A binder to this HIT domain-containing protein has to satisfy two kinds of chemistry at once: an N-terminal loop that offers backbone hydrogen bonds, and a neighbouring surface where hydrophobic side chains mingle with histidines and an aspartate.

Target sequence: MVQGDIAPIKVYEDDNVMVIMDIFPESKGHLLIIPKAHYDDLLTMPSALLTAVMALSQRLAVAAKAALAADGIKIVQYNGKAAGQTVFHYHMHVIPAYTGQPFARHATKPADEDELRALANRIADNLRD

Starting 63-residue minibinder: LERFLEFLKSLGSDFEIYYSKKRNLYAAIEYRDGEVVNFYIYDPETDEIFKAESEFAVIAKFN

A model of the two together, with the target as the first chain:
Amino acid sequence: MVQGDIAPIKVYEDDNVMVIMDIFPESKGHLLIIPKAHYDDLLTMPSALLTAVMALSQRLAVAAKAALAADGIKIVQYNGKAAGQTVFHYHMHVIPAYTGQPFARHATKPADEDELRALANRIADNLRD
Amino acid sequence: LERFLEFLKSLGSDFEIYYSKKRNLYAAIEYRDGEVVNFYIYDPETDEIFKAESEFAVIAKFN
Repeated sequence: MVQGDIAPIKVYEDDNVMVIMDIFPESKGHLLIIPKAHYDDLLTMPSALLTAVMALSQRLAVAAKAALAADGIKIVQYNGKAAGQTVFHYHMHVIPAYTGQPFARHATKPADEDELRALANRIADNLRD
Repeated sequence: LERFLEFLKSLGSDFEIYYSKKRNLYAAIEYRDGEVVNFYIYDPETDEIFKAESEFAVIAKFN
């Protein structure tokens, strides 16, 4: 018996890219930028797609700082198991940073779903073209 | 795990099954006629089976 459905909490979507909230965030507002086409990592991605992902990360960083009063932004990606990649569909992490608050690495509990939806809405409302 | 495998078998489809040690979760990708049709997530601690809306929900959960 299926207990229920799980859906991503979306911040932004276009024909090529999905942006969602990380469920085990390193910080408040931790985002994932995920190309819709499957590439294991950046090594085989078309350059135009990588460029679009990086440009979107800038827009998201600005939006997250405005929406959440973040003091900085950490941008991370893992390309290959040796680099720490554990899910082999390319994604870029956009992680807001707050002075005096360490990143919550190795979180074992999922974040509250209602809080994530509220954060997603706030970031999306601040997203500029 | 035994209940999850029985559930998948009852669907009569082809599956690929993955385990994340980091999250202690299983994922199954359901194929029909060579195409992905569904995603499932199984939590062995609670013995609960969830249907994932898309690949993105799996990425979010397993990341």

All structures and binding changes described here are computed predictions, not laboratory measurements. Each design is made from, and compared with, the best one so far, called the parent.

The first design puts tyrosine in place of Asn63, the binder's C-terminal residue, which hydrogen-bonds to target Asp22 and His91 and touches Leu32. The modelled interaction gets weaker. No reliable bound arrangement emerges, perhaps because a ring fits poorly where the small amide sat.

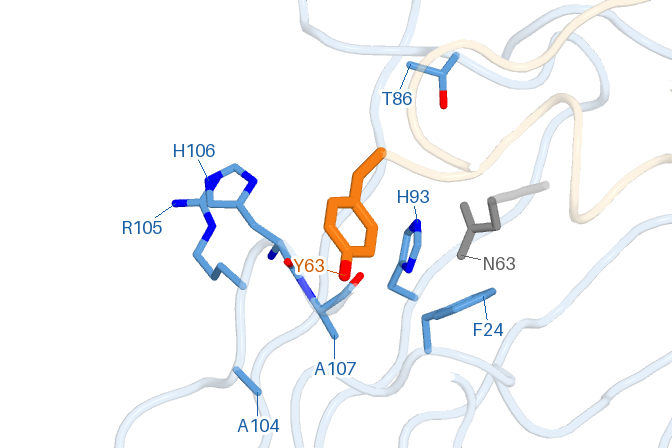
Tyrosine (orange) in place of binder Asn63 (gray), overlaid on the parent's pose, with target Phe24, Thr86 and His93 in blue. Each close-up shows one of several predicted models, with close polar atoms joined by dashes; the text follows the consensus of the predictions, so the two can differ.

Tyrosine in place of Phe50 adds a hydroxyl to a strand 4 ring lying against target Gln3, Gly4 and Ile6. This design underperforms in silico. Its placement is uncertain, but the hydroxyl may be costly to bury.

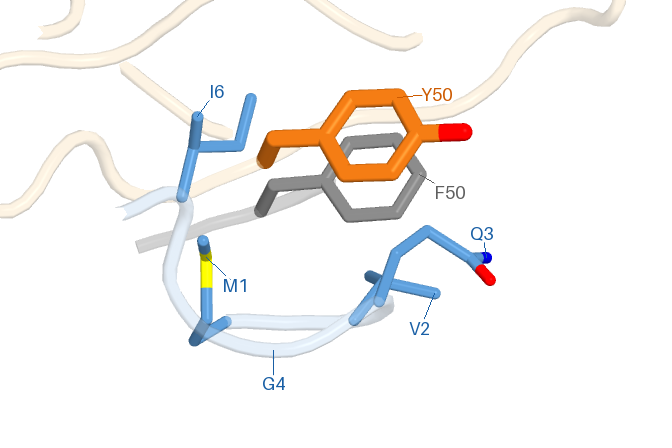
Tyrosine in place of binder Phe50, with target Gln3, Gly4 and Ile6.

Tryptophan in place of Asn63 again removes the amide that bonds to target Asp22 and His91. The substitution is predicted to impair binding. The complex is poorly defined, and the two aromatic results suggest limited room here.

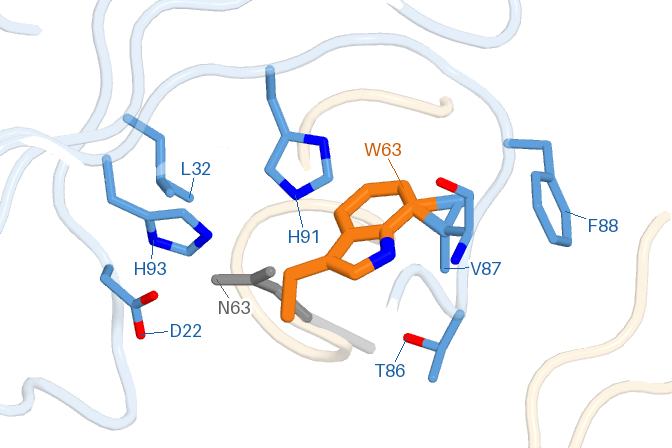
Tryptophan in place of binder Asn63, with target Asp22, Leu32 and His91.

The next design combines methionine in place of Arg23, leucine in place of both Ile49 and Asn63, and tyrosine in place of Ala57. On the target, Arg23 contacts Phe24 and Ala107, Ile49 pairs with Gln3, Ala57 touches Ile6 and Ala7, and Asn63 bonds to Asp22 and His91. Together they weaken the modelled interaction. There is no dependable pose, and no single substitution can be blamed.

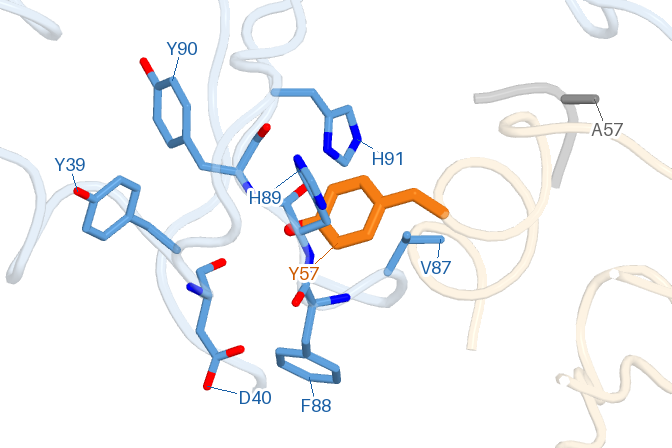
Tyrosine in place of binder Ala57, overlaid on the parent's pose, with target Tyr39, Val87 and His89.

Phenylalanine in place of Ser54 enlarges a loop residue that only grazes target Pro8. In silico, it underperforms the parent. The binder is not placed with confidence; possibly the turn into helix 2 needs a small or polar residue.

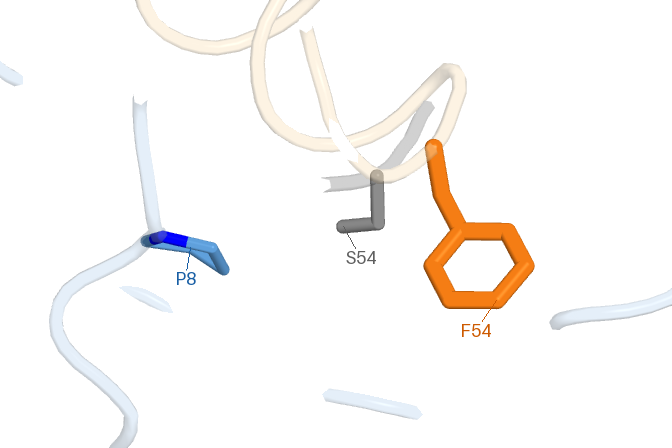
Phenylalanine in place of binder Ser54, with target Pro8.

Valine in place of Ala57 adds two methyl groups where helix 2 meets target Ile6 and Ala7. The modelled interaction gets stronger, and this design becomes the parent. Valine keeps both contacts and reaches Pro8, probably filling a small gap. Elsewhere, binder Ala60 gains a backbone hydrogen bond with target Ile23, binder Leu25 meets Phe24, and binder Ile59 trades Val87 for His91.

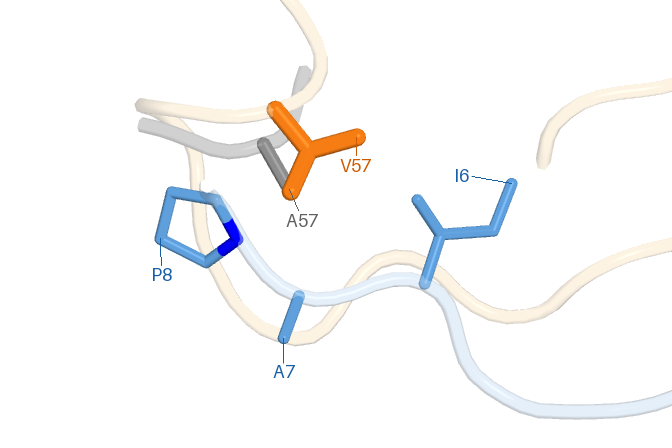
Valine in place of binder Ala57, with target Ile6, Ala7 and Pro8.

Threonine in place of Glu55 alters a helix 2 residue that rests on target His89 and hydrogen-bonds to it. This is predicted to impair binding severely. No trustworthy pose remains, and a short, neutral side chain probably cannot reach the histidine.

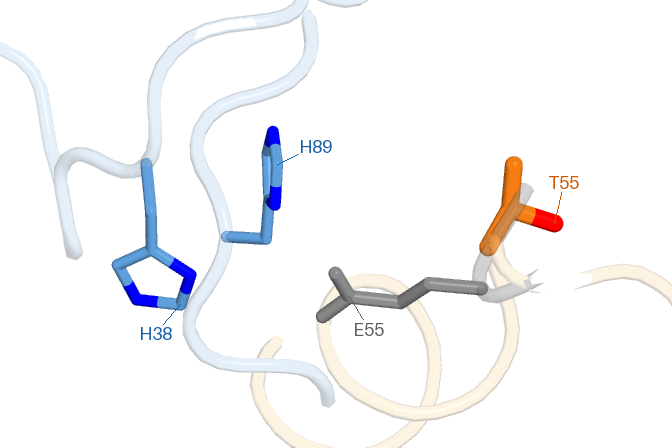
Threonine in place of binder Glu55, overlaid on the parent's pose, with target His38 and His89.

On strand 4, threonine in place of Glu48 shortens a side chain that leans on target Gln3. The design underperforms in silico. Its docking is uncertain, so the contacts offer no explanation.

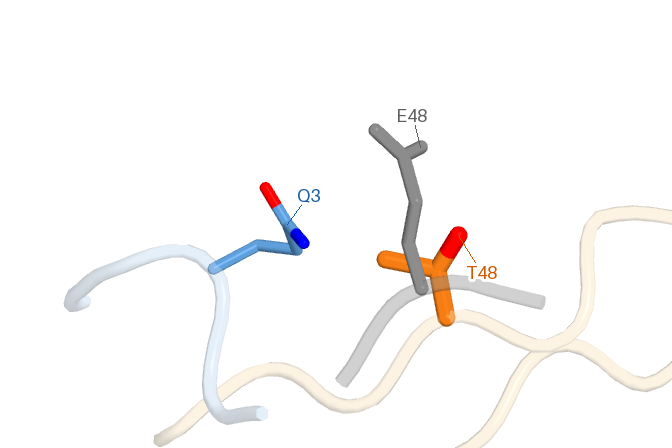
Threonine in place of binder Glu48, with target Gln3.

Another design has alanine in place of Arg23, leucine in place of both Ile49 and Lys61, and phenylalanine in place of Ile59. Arg23 engages target Phe24 and Ala107, and Ile49 target Val2 and Gln3. From helix 2, Ile59 touches target Ile34, His89 and His91, and Lys61 target Ile6, Ile23 and Phe24. The modelled interaction gets weaker. With no settled pose, crowding at position 59 and loss of the arginine are only two possible causes.

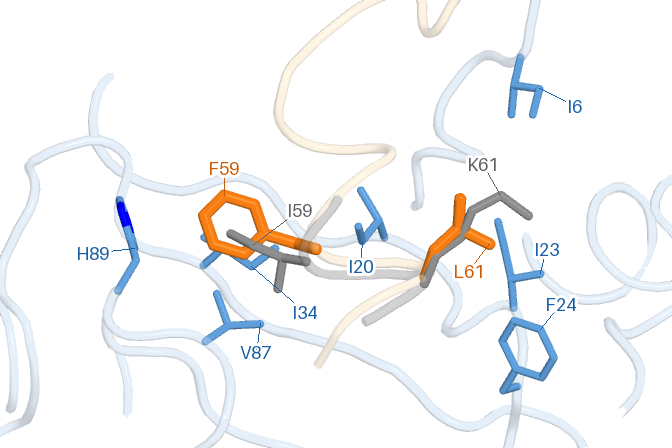
Phenylalanine and leucine in place of binder Ile59 and Lys61, with target Ile23, Phe24, Ile34 and His89.

Arginine in place of Lys51 changes a strand 4 residue whose backbone pairs with target Gly4 and Ile6. It is predicted to improve binding and is carried forward. The pairing persists, and arginine now lies against target Asp5 and forms a salt bridge, plausibly through its longer reach. This apparently outweighs the lost contacts of binder Leu25 with target Phe24 and binder Phe56 with target Pro8.

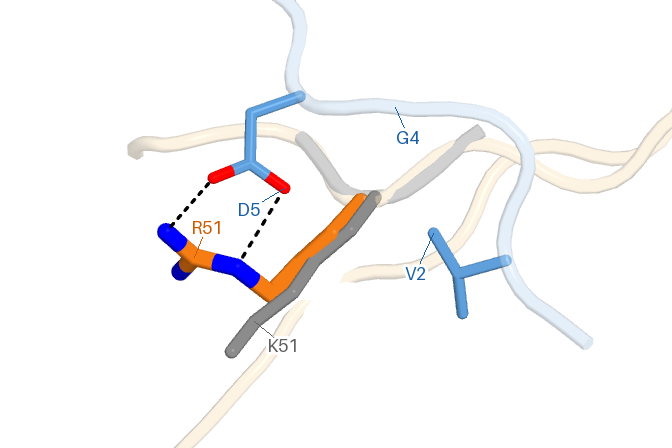
Arginine in place of binder Lys51, with target Val2, Gly4 and Asp5.

Valine in place of Lys61 shortens the helix 2 side chain touching target Ile6, Ile23 and Phe24. The design outperforms its parent in silico and replaces it. Valine retains only Ile23 and Phe24, so the benefit may come from removing a charge from a hydrophobic patch.

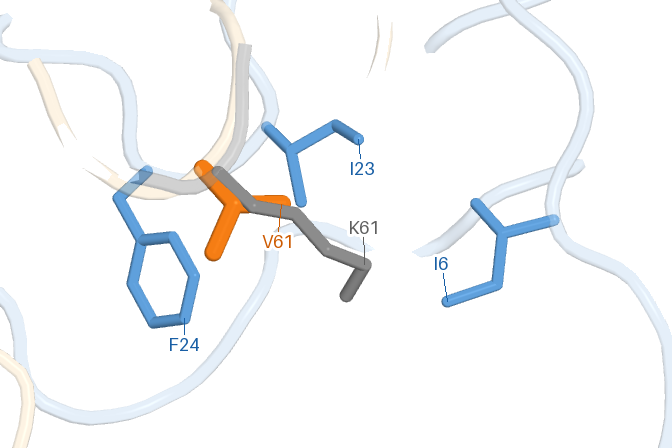
Valine in place of binder Lys61, with target Ile6, Ile23 and Phe24.

Four substitutions follow together: aspartate in place of Asn24, tryptophan in place of Phe50, tyrosine in place of Phe56 and serine in place of Asn63. Asn24 has no lasting target contact, Phe50 touches target Gln3, Gly4 and Ile6, Phe56 meets Met18 and Ile34, and Asn63 now contacts Asp22, His91 and His93. The modelled interaction gets stronger, and all four are kept. Partners hardly change, with serine preserving the Asp22 hydrogen bond but losing His93, so the contacts neither explain the gain nor single out its source.

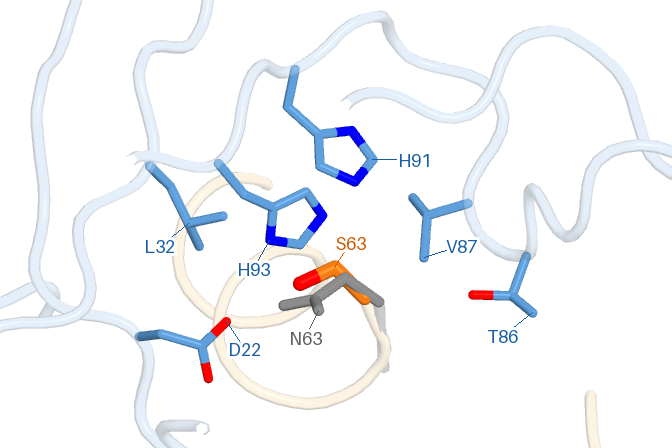
Serine in place of binder Asn63, with target Asp22, His91 and His93.

Asparagine in place of Arg23 changes a loop residue that rests on target Phe24 and hydrogen-bonds to the Ala107 backbone. The design underperforms in silico by a wide margin. Asparagine still touches Phe24 but loses the hydrogen bond, suggesting that arginine's reach matters.

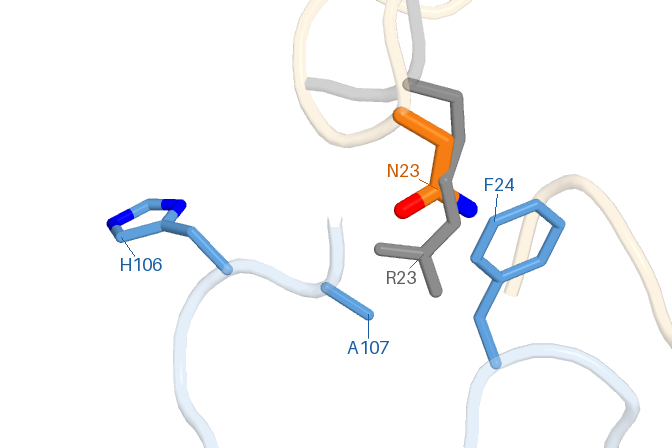
Asparagine in place of binder Arg23, with target Phe24, His106 and Ala107.

The next design carries methionine in place of Arg3, histidine in place of Glu48, isoleucine in place of Glu53 and asparagine in place of Ser63. Arg3, in helix 1, bonds to the target's Met1 backbone, Glu48 touches target Gln3, Glu53 sits near the like-charged target Asp5, and Ser63 bonds to target Asp22. Predicted binding is essentially unchanged, and the parent stays. The Met1 bond and the charge repulsion both vanish while the target His93 contact returns, effects that may cancel or may each be small.

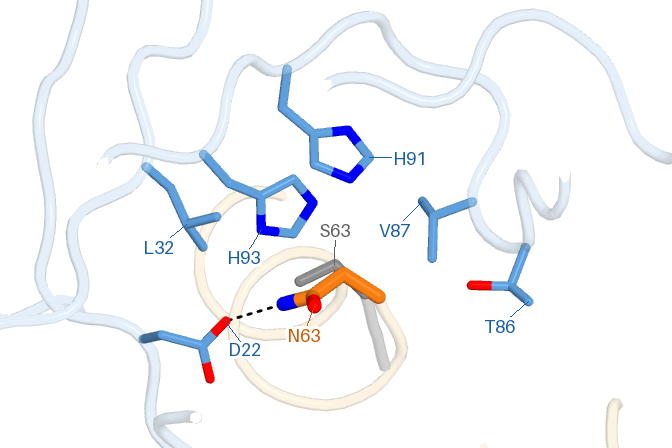
Asparagine in place of binder Ser63, with target Asp22, His91 and His93.

Leucine in place of Phe62 alters a helix 2 residue whose backbone hydrogen-bonds to target Thr86. The substitution is predicted to impair binding. Leucine keeps that bond and adds contact with target Val87, but binder Glu55 no longer rests against target His89, so the ring may help position the helix.

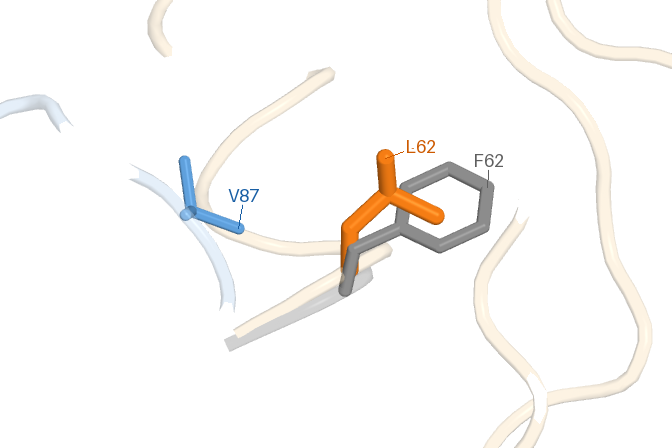
Leucine in place of binder Phe62, with target Val87.

Aspartate in place of Glu55 keeps the charge of the residue bonded to target His89 while removing one methylene. The modelled interaction gets much weaker. No convincing pose is found, and together with the threonine result this suggests that length is needed and charge alone is insufficient.

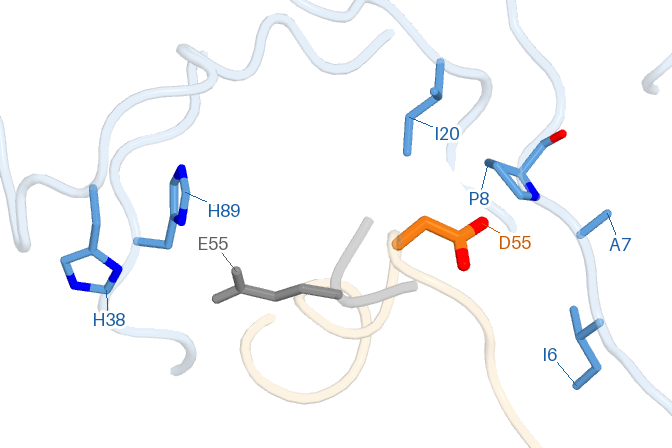
Aspartate in place of binder Glu55, overlaid on the parent's pose, with target Pro8, His38 and His89.

The best design overall carries Asp24, Trp50, Arg51, Tyr56, Val57, Val61 and Ser63. It far outperforms the starting binder in silico, with a confidently modelled interface.

Final sequence: LERFLEFLKSLGSDFEIYYSKKRDLYAAIEYRDGEVVNFYIYDPETDEIWRAESEYVVIAVFS

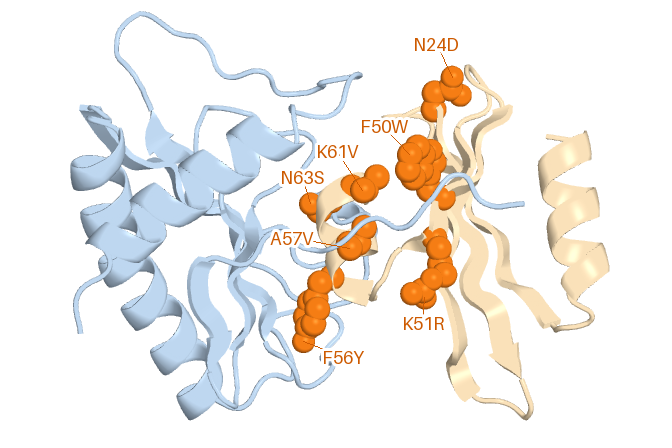
The final complex, with the target pale blue, the binder pale orange and side chains that differ from the start as orange spheres.

Against this target, the predictions favor a binder whose residues 49, 51 and 53 pair backbone to backbone with the N-terminal loop, supported by phenylalanine or tryptophan at 50 and by arginine at 51 facing target Asp5. In helix 2, they favor compact hydrophobic side chains: valine at 57 against target Ile6 to Pro8, and valine at 61 against target Ile23 and Phe24. The best design also keeps an aromatic ring at 56 and isoleucine at 59 around target Ile34, along with Phe62.

Two long polar side chains appear especially important, binder Glu55 for target His89 and binder Arg23 for the target Ala107 backbone, while position 63 suits a small hydrogen-bonding partner for target Asp22. The predictions argue most strongly against shortening Glu55 or Arg23, and also against aromatic bulk at 54 or 63, tyrosine at 50, threonine at 48 and leucine at 62.